# Side-chain replacements in a minibinder against a CobW C-terminal domain-containing protein

The target is a CobW C-terminal domain-containing protein from Bacillota.

Target sequence: MHEAAVSRTVELRPPHPLSAGELEGIVSRLLLRLAEGLSIKGVVPGHIKAFVAEGEPYAAFSCTKPGKVVTRASKDWSGSVFLKPSLSLNVVVFGPAKDEVENLVEKCLVDLPQ

Starting binder sequence: MSERSREFREALARLVEVLEEWERRNGVSRGFAYFARELGEELFEKMPSDLDRRAAMLFVRQLSRDVGGEYRPAIDAFEDALRR

Modelled complex:
Amino acid sequence: MHEAAVSRTVELRPPHPLSAGELEGIVSRLLLRLAEGLSIKGVVPGHIKAFVAEGEPYAAFSCTKPGKVVTRASKDWSGSVFLKPSLSLNVVVFGPAKDEVENLVEKCLVDLPQ
Amino acid sequence: MSERSREFREALARLVEVLEEWERRNGVSRGFAYFARELGEELFEKMPSDLDRRAAMLFVRQLSRDVGGEYRPAIDAFEDALRR
């Protein structure tokens, strides 16, 4: 049984300013793709978490099973517009080899707005 | 409140404070302080599984690699508290 912890931080560079809803969609899709690739028998054996911020507005995302992302956000999140938000991804999973997790994470991150 | 619970909360509080300082000095929030607080509260409020405790240990070891050596004592104290 393997134990893997992978952390990455990237600056998103969308082609136009993003609403909170648009950014939530982008991050939620990222987590769901990771959960699908890392789940065993419908459960993520560990944690997949993201933290997104640009200045004071922030949102934290968590996914423990395919199909469900839990979001918690600062009070000013829903009214904010995002130009170059920072995304920090933290993945801790048991079962997959670390190289497998790193490769999946990098593949998923390359598809984000640059 | 038990001595173990008090020690855990104190170690968590110190870790969060250290991560907040690290984030301020680097001019960027990477969410480490937020994740540490959330993880610590989940472990404290729930009957943690072996999986939950092991995940927290891996997160702490990841912090040790990413955050500078001057903050290592707070990270080590939290790791020790997790082991008890």

All structures and binding changes are computed from a model of each variant's interface, not measured.

## Trial 1

With histidine in place of Tyr34 in binder helix 2, predicted recognition of the target is far poorer than in the parent, here the starting design. Tyrosine rests against target strand residues Phe51, Tyr58 and Ala60, whereas the variant cannot be placed reliably. The smaller, more polar ring probably covers this hydrophobic patch poorly.

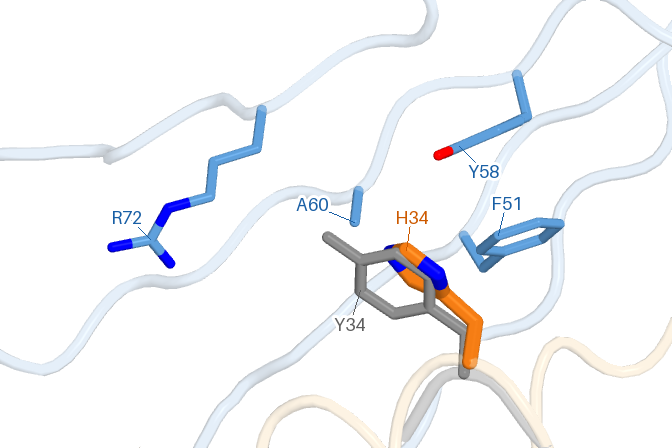
Histidine (orange) in place of Tyr34 (gray), overlaid on the parent's pose, with target Phe51, Tyr58, Ala60 and Arg72 (blue). Here and below, any dashes link polar atoms that lie close in one sampled model; the text counts only contacts that most of the models share.

## Trial 2

If histidine stands in place of Arg30 in a binder loop, the parent is expected to remain the better binder. Arginine hydrogen-bonds to target Thr9, and the variant's binding geometry is uncertain. Histidine may lack the reach to meet this strand.

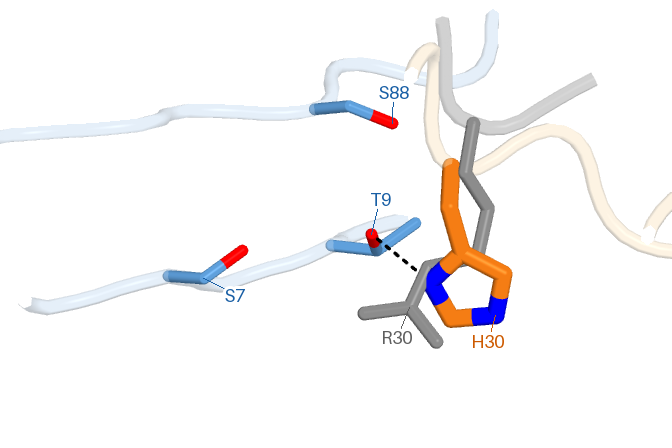
Histidine in place of Arg30, with target Ser7, Thr9 and Ser88.

## Trial 3

This trial puts tyrosine in place of Phe59 in binder helix 3. Predicted affinity is roughly maintained, and the parent stays. Phenylalanine makes no consistent contact, while tyrosine meets target Asn90 and Val92. Binder Arg30 loses its hydrogen bond to target Thr9, possibly offsetting the gain.

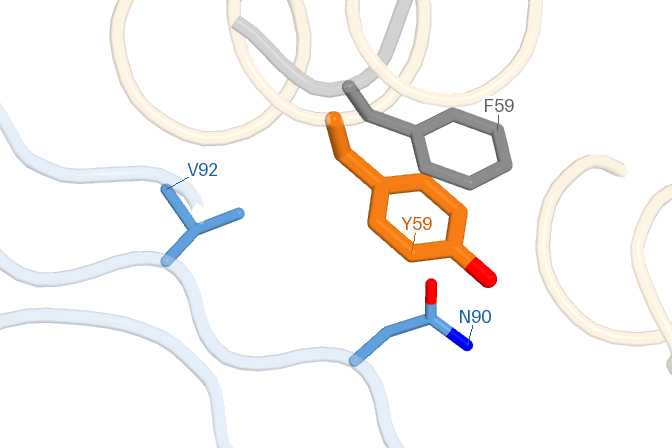
Tyrosine in place of Phe59, with target Asn90 and Val92.

## Trial 4

Arginine in place of Glu38 in binder helix 2 leaves modelled affinity greatly diminished versus the parent. Glutamate forms salt bridges with target Lys49 and Arg72, and the variant finds no dependable placement. A positive side chain is probably repelled by these basic residues.

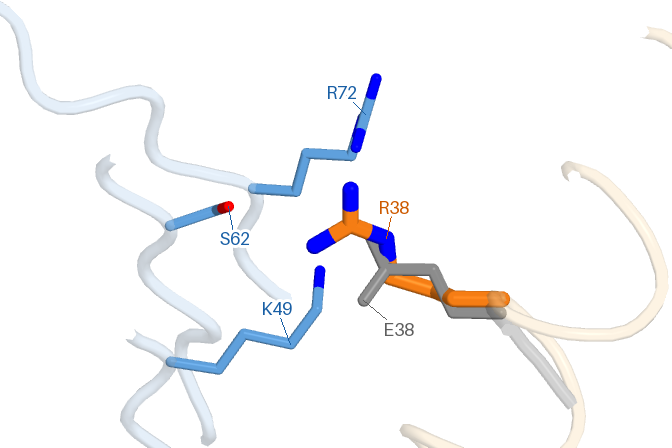
Arginine in place of Glu38, overlaid on the parent's pose, with target Lys49, Ser62 and Arg72.

## Trial 5

With glycine in place of Arg65 in binder helix 3, predicted recognition about equals that of the parent, which is kept. Arginine lies near the similarly charged target Lys98, while glycine makes no lasting contact. Any relief of repulsion may be small, or cancelled by glycine's low helix propensity.

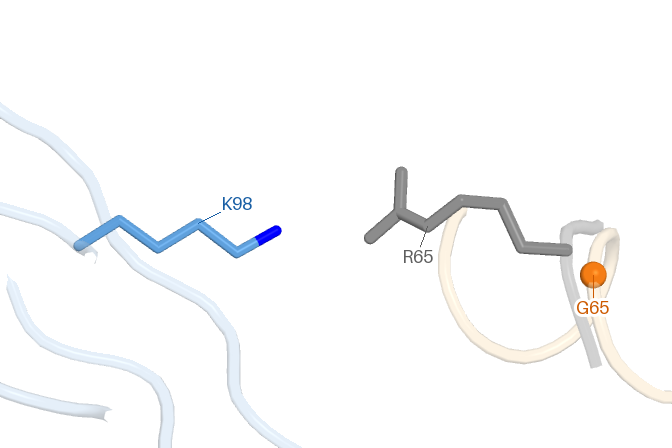
Glycine in place of Arg65, with target Lys98.

## Trial 6

If aspartate stands in place of Glu42 in binder helix 2, the variant is expected to roughly match the parent, which stays. Glutamate only grazes target Lys49, and the shorter aspartate has no regular partner, so there seems little to lose in this parent.

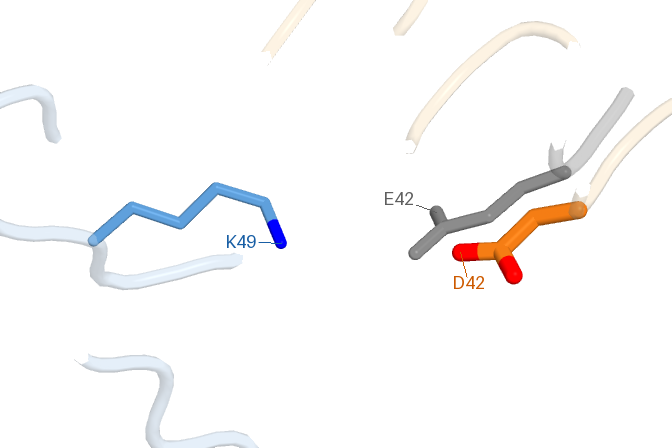
Aspartate in place of Glu42, with target Lys49.

## Trial 7

This trial puts glutamine in place of Phe35 in binder helix 2. Predicted affinity worsens sharply. The ring lies across target Lys49, Ala50, Phe51 and Asn90, and without it the complex is poorly defined. A flexible amide probably cannot reproduce this broad nonpolar contact with the strands.

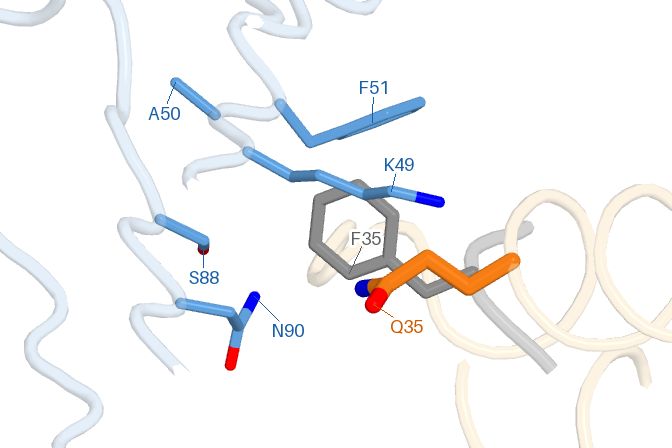
Glutamine in place of Phe35, with target Lys49, Ala50, Phe51 and Asn90.

## Trial 8

Leucine in place of Ala55 in binder helix 3 roughly retains the parent's modelled affinity and is not adopted. Alanine touches target Phe94, and leucine also reaches Gly46 and Val92. Losses elsewhere, including binder Leu51's contact with target Pro45, may balance the added packing.

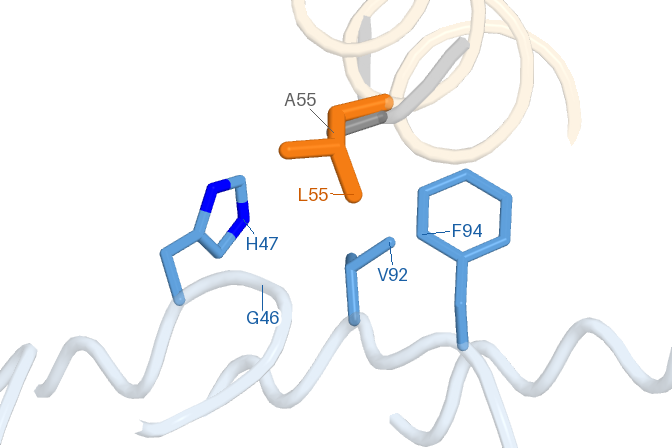
Leucine in place of Ala55, with target Gly46, His47, Val92 and Phe94.

## Trial 9

With methionine in place of Arg54 in binder helix 3, predicted recognition is greatly improved, and the variant becomes the parent. Methionine gives up the salt bridge to target Glu3 but stays against Phe94, whose ring may prefer a nonpolar neighbour.

Rearrangements elsewhere may also contribute. Binder Arg30 moves its hydrogen bond from target Thr9 to Ser7, and binder Ser29 gains a backbone hydrogen bond to Thr9. Meanwhile, binder Tyr34 loses contact with target Tyr58 and Ala60.

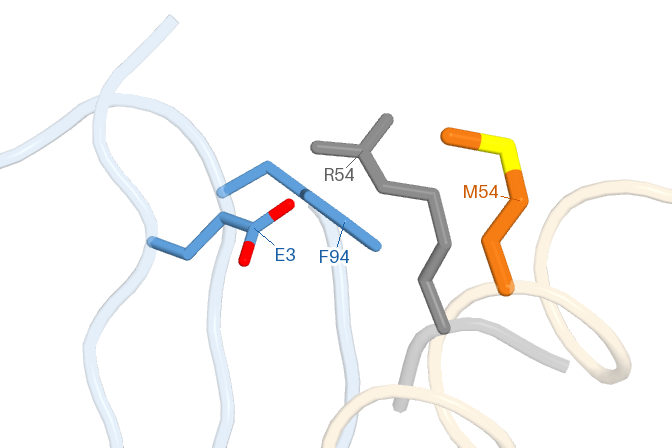
Methionine in place of Arg54, with target Glu3 and Phe94.

## Trial 10

If tryptophan stands in place of Leu51 in binder helix 3, the parent is expected to be by far the better binder. Leucine sits against Pro45 in a target loop, and tryptophan adds target Met1 and Phe94. These extra contacts do not explain the drop, though the bulky ring may fit awkwardly beside the loop.

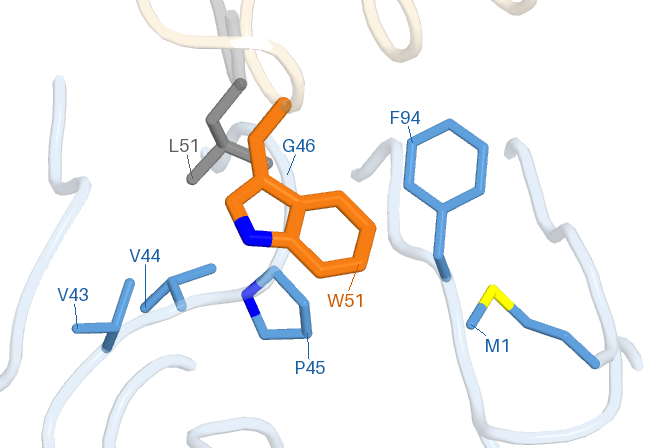
Tryptophan in place of Leu51, with target Met1, Pro45 and Phe94.

## Trial 11

This trial puts proline in place of Ser29 in the binder loop. Predicted affinity worsens. Serine's backbone hydrogen bond to target Thr9 gives way to simple packing, and binder Arg30 loses its bond to target Ser7. Proline lacks an amide hydrogen and restricts the backbone, which probably disturbs the loop's fit.

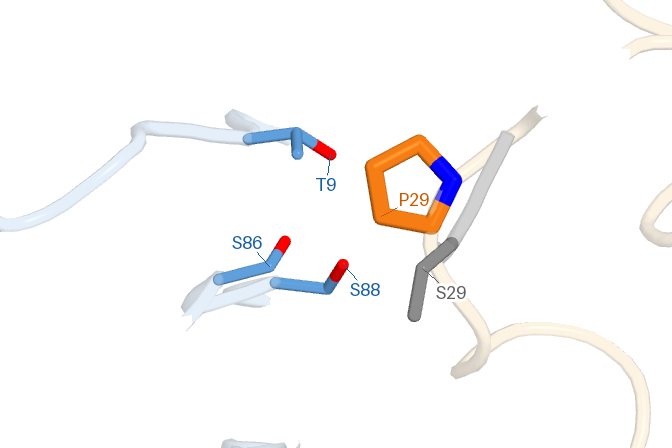
Proline in place of Ser29, with the parent overlaid on the variant's pose beside target Thr9, Ser86 and Ser88.

## Trial 12

Phenylalanine in place of Leu51 in binder helix 3 leaves modelled affinity diminished versus the parent. The side chain trades target Pro45 for Phe94, and binder Ser29 loses its backbone bond to target Thr9. Together with the tryptophan result, this suggests that aromatic bulk suits the position less well than leucine.

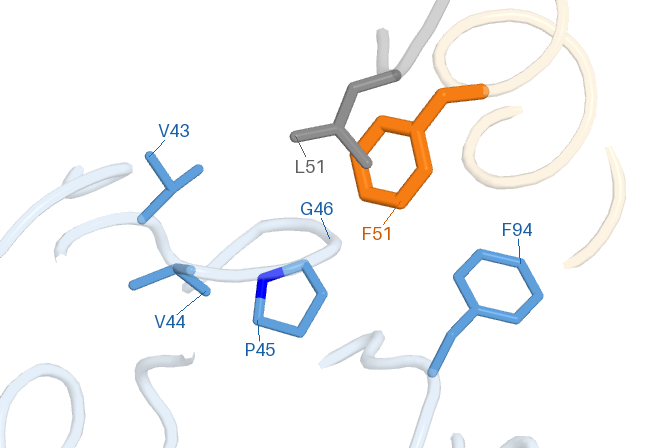
Phenylalanine in place of Leu51, with target Pro45, Gly46 and Phe94.

## Trial 13

With glutamine in place of Leu58 in binder helix 3, predicted recognition is poorer than in the parent. Leucine contacts target Glu3, Val92, Val93 and Phe94. Glutamine hydrogen-bonds to Glu3 and still touches Val92, but loses Val93 and Phe94, and the binder changes position. The new bond apparently does not repay the lost hydrophobic contact.

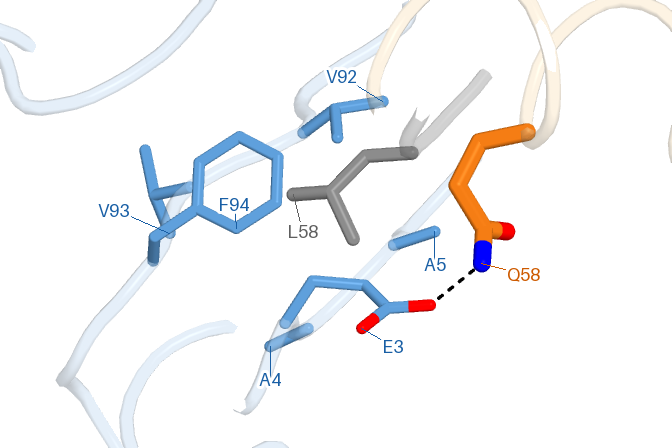
Glutamine in place of Leu58, with target Glu3, Val92, Val93 and Phe94.

## Trial 14

If lysine stands in place of Arg61 in binder helix 3, the parent is expected to be outperformed, so the replacement is carried forward. Both side chains form a salt bridge with target Glu3, leaving the improvement unexplained by the contacts.

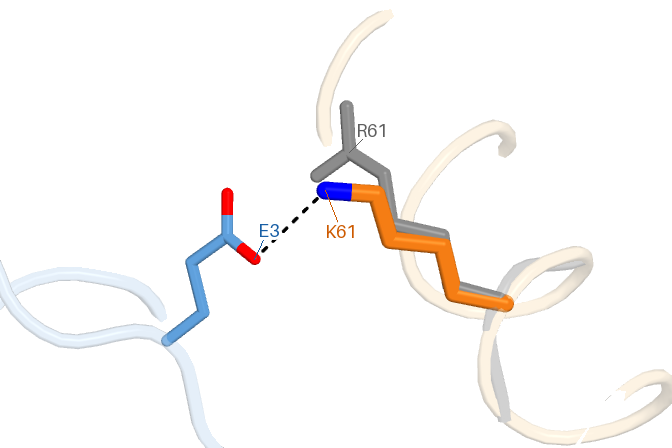
Lysine in place of Arg61, with target Glu3.

## Trial 15

This trial puts methionine in place of Glu38 in binder helix 2. Predicted affinity improves, and the variant becomes the parent. Glutamate touches target Ala60 and pairs with Arg72, whereas methionine lies along target Ala60, Phe61, Ser62 and Val70. Binder Ser29 also switches its backbone bond from target Thr9 to Ser88.

Wider nonpolar contact probably outweighs the lost salt bridge. Unlike arginine at this position, methionine offers length without bringing positive charge near target Lys49 and Arg72.

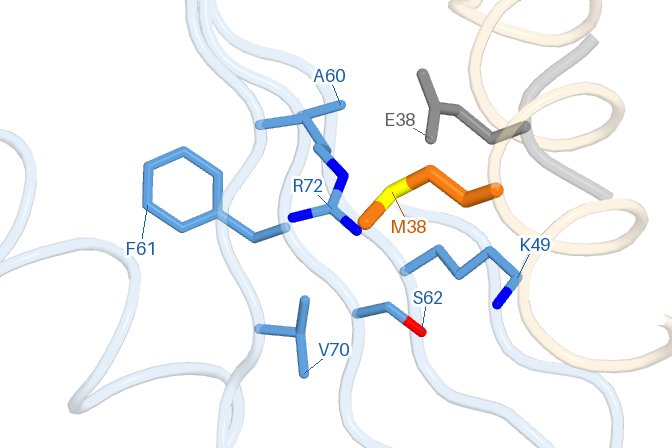
Methionine in place of Glu38, with target Ala60, Phe61, Ser62, Val70 and Arg72.

## Trial 16

Glycine in place of Ala55 in binder helix 3 leaves modelled affinity greatly diminished versus the parent. Alanine nestles against target Gly46 and His47, which glycine only brushes, and binder Asp52 loses its hydrogen bond to His47. Removing the methyl group probably leaves a gap and may loosen the helix.

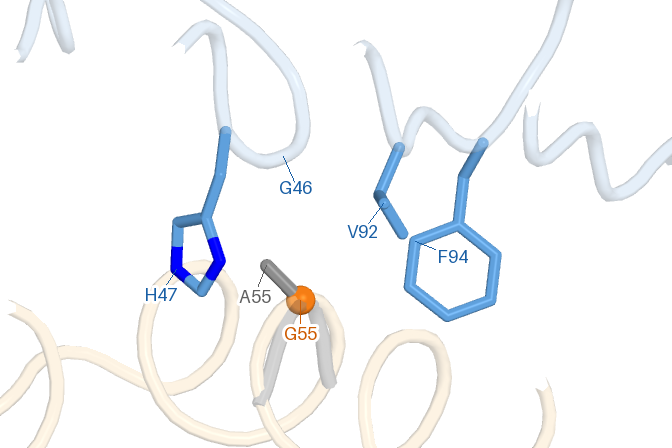
Glycine in place of Ala55, with target Gly46, His47, Val92 and Phe94.

## The final design and the target's preferences

The best design has methionine in place of Arg54, lysine in place of Arg61 and methionine in place of Glu38. It is predicted to bind far better than the starting design, with a confidently modelled interface.

Final binder sequence: MSERSREFREALARLVEVLEEWERRNGVSRGFAYFARMLGEELFEKMPSDLDRMAAMLFVKQLSRDVGGEYRPAIDAFEDALRR

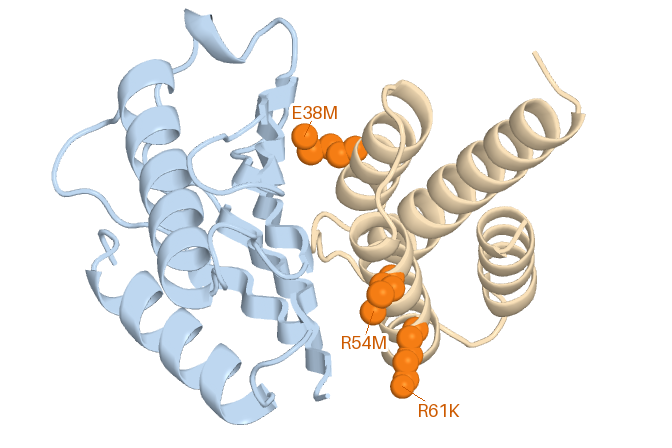
The final complex, with the target pale blue, the binder pale orange and the side chains that differ from the start as orange spheres.

The predictions favor hydrophobic coverage of the target's strands by binder helices 2 and 3. In helix 2, aromatic Tyr34 and Phe35 meet target Phe51, and a flexible, uncharged Met38 reaches target Ala60 and Val70. In helix 3, Met54 and Leu58 cover target Phe94, while Leu51 meets target Pro45. Binder position 55 appears to need at least a methyl group, with leucine tolerated in the starting design.

Among polar contacts, the predictions favor binder Lys61 opposite target Glu3, and a Ser29–Arg30 loop able to hydrogen-bond to the strands. In the final model, binder Glu41 and Glu42 also pair with target Arg72 and Lys49, respectively, though their contributions there are untested.

The predictions disfavor histidine at binder position 30 or 34, glutamine at 35 or 58, positive charge at 38, aromatic bulk at 51, proline at 29 and glycine at 55.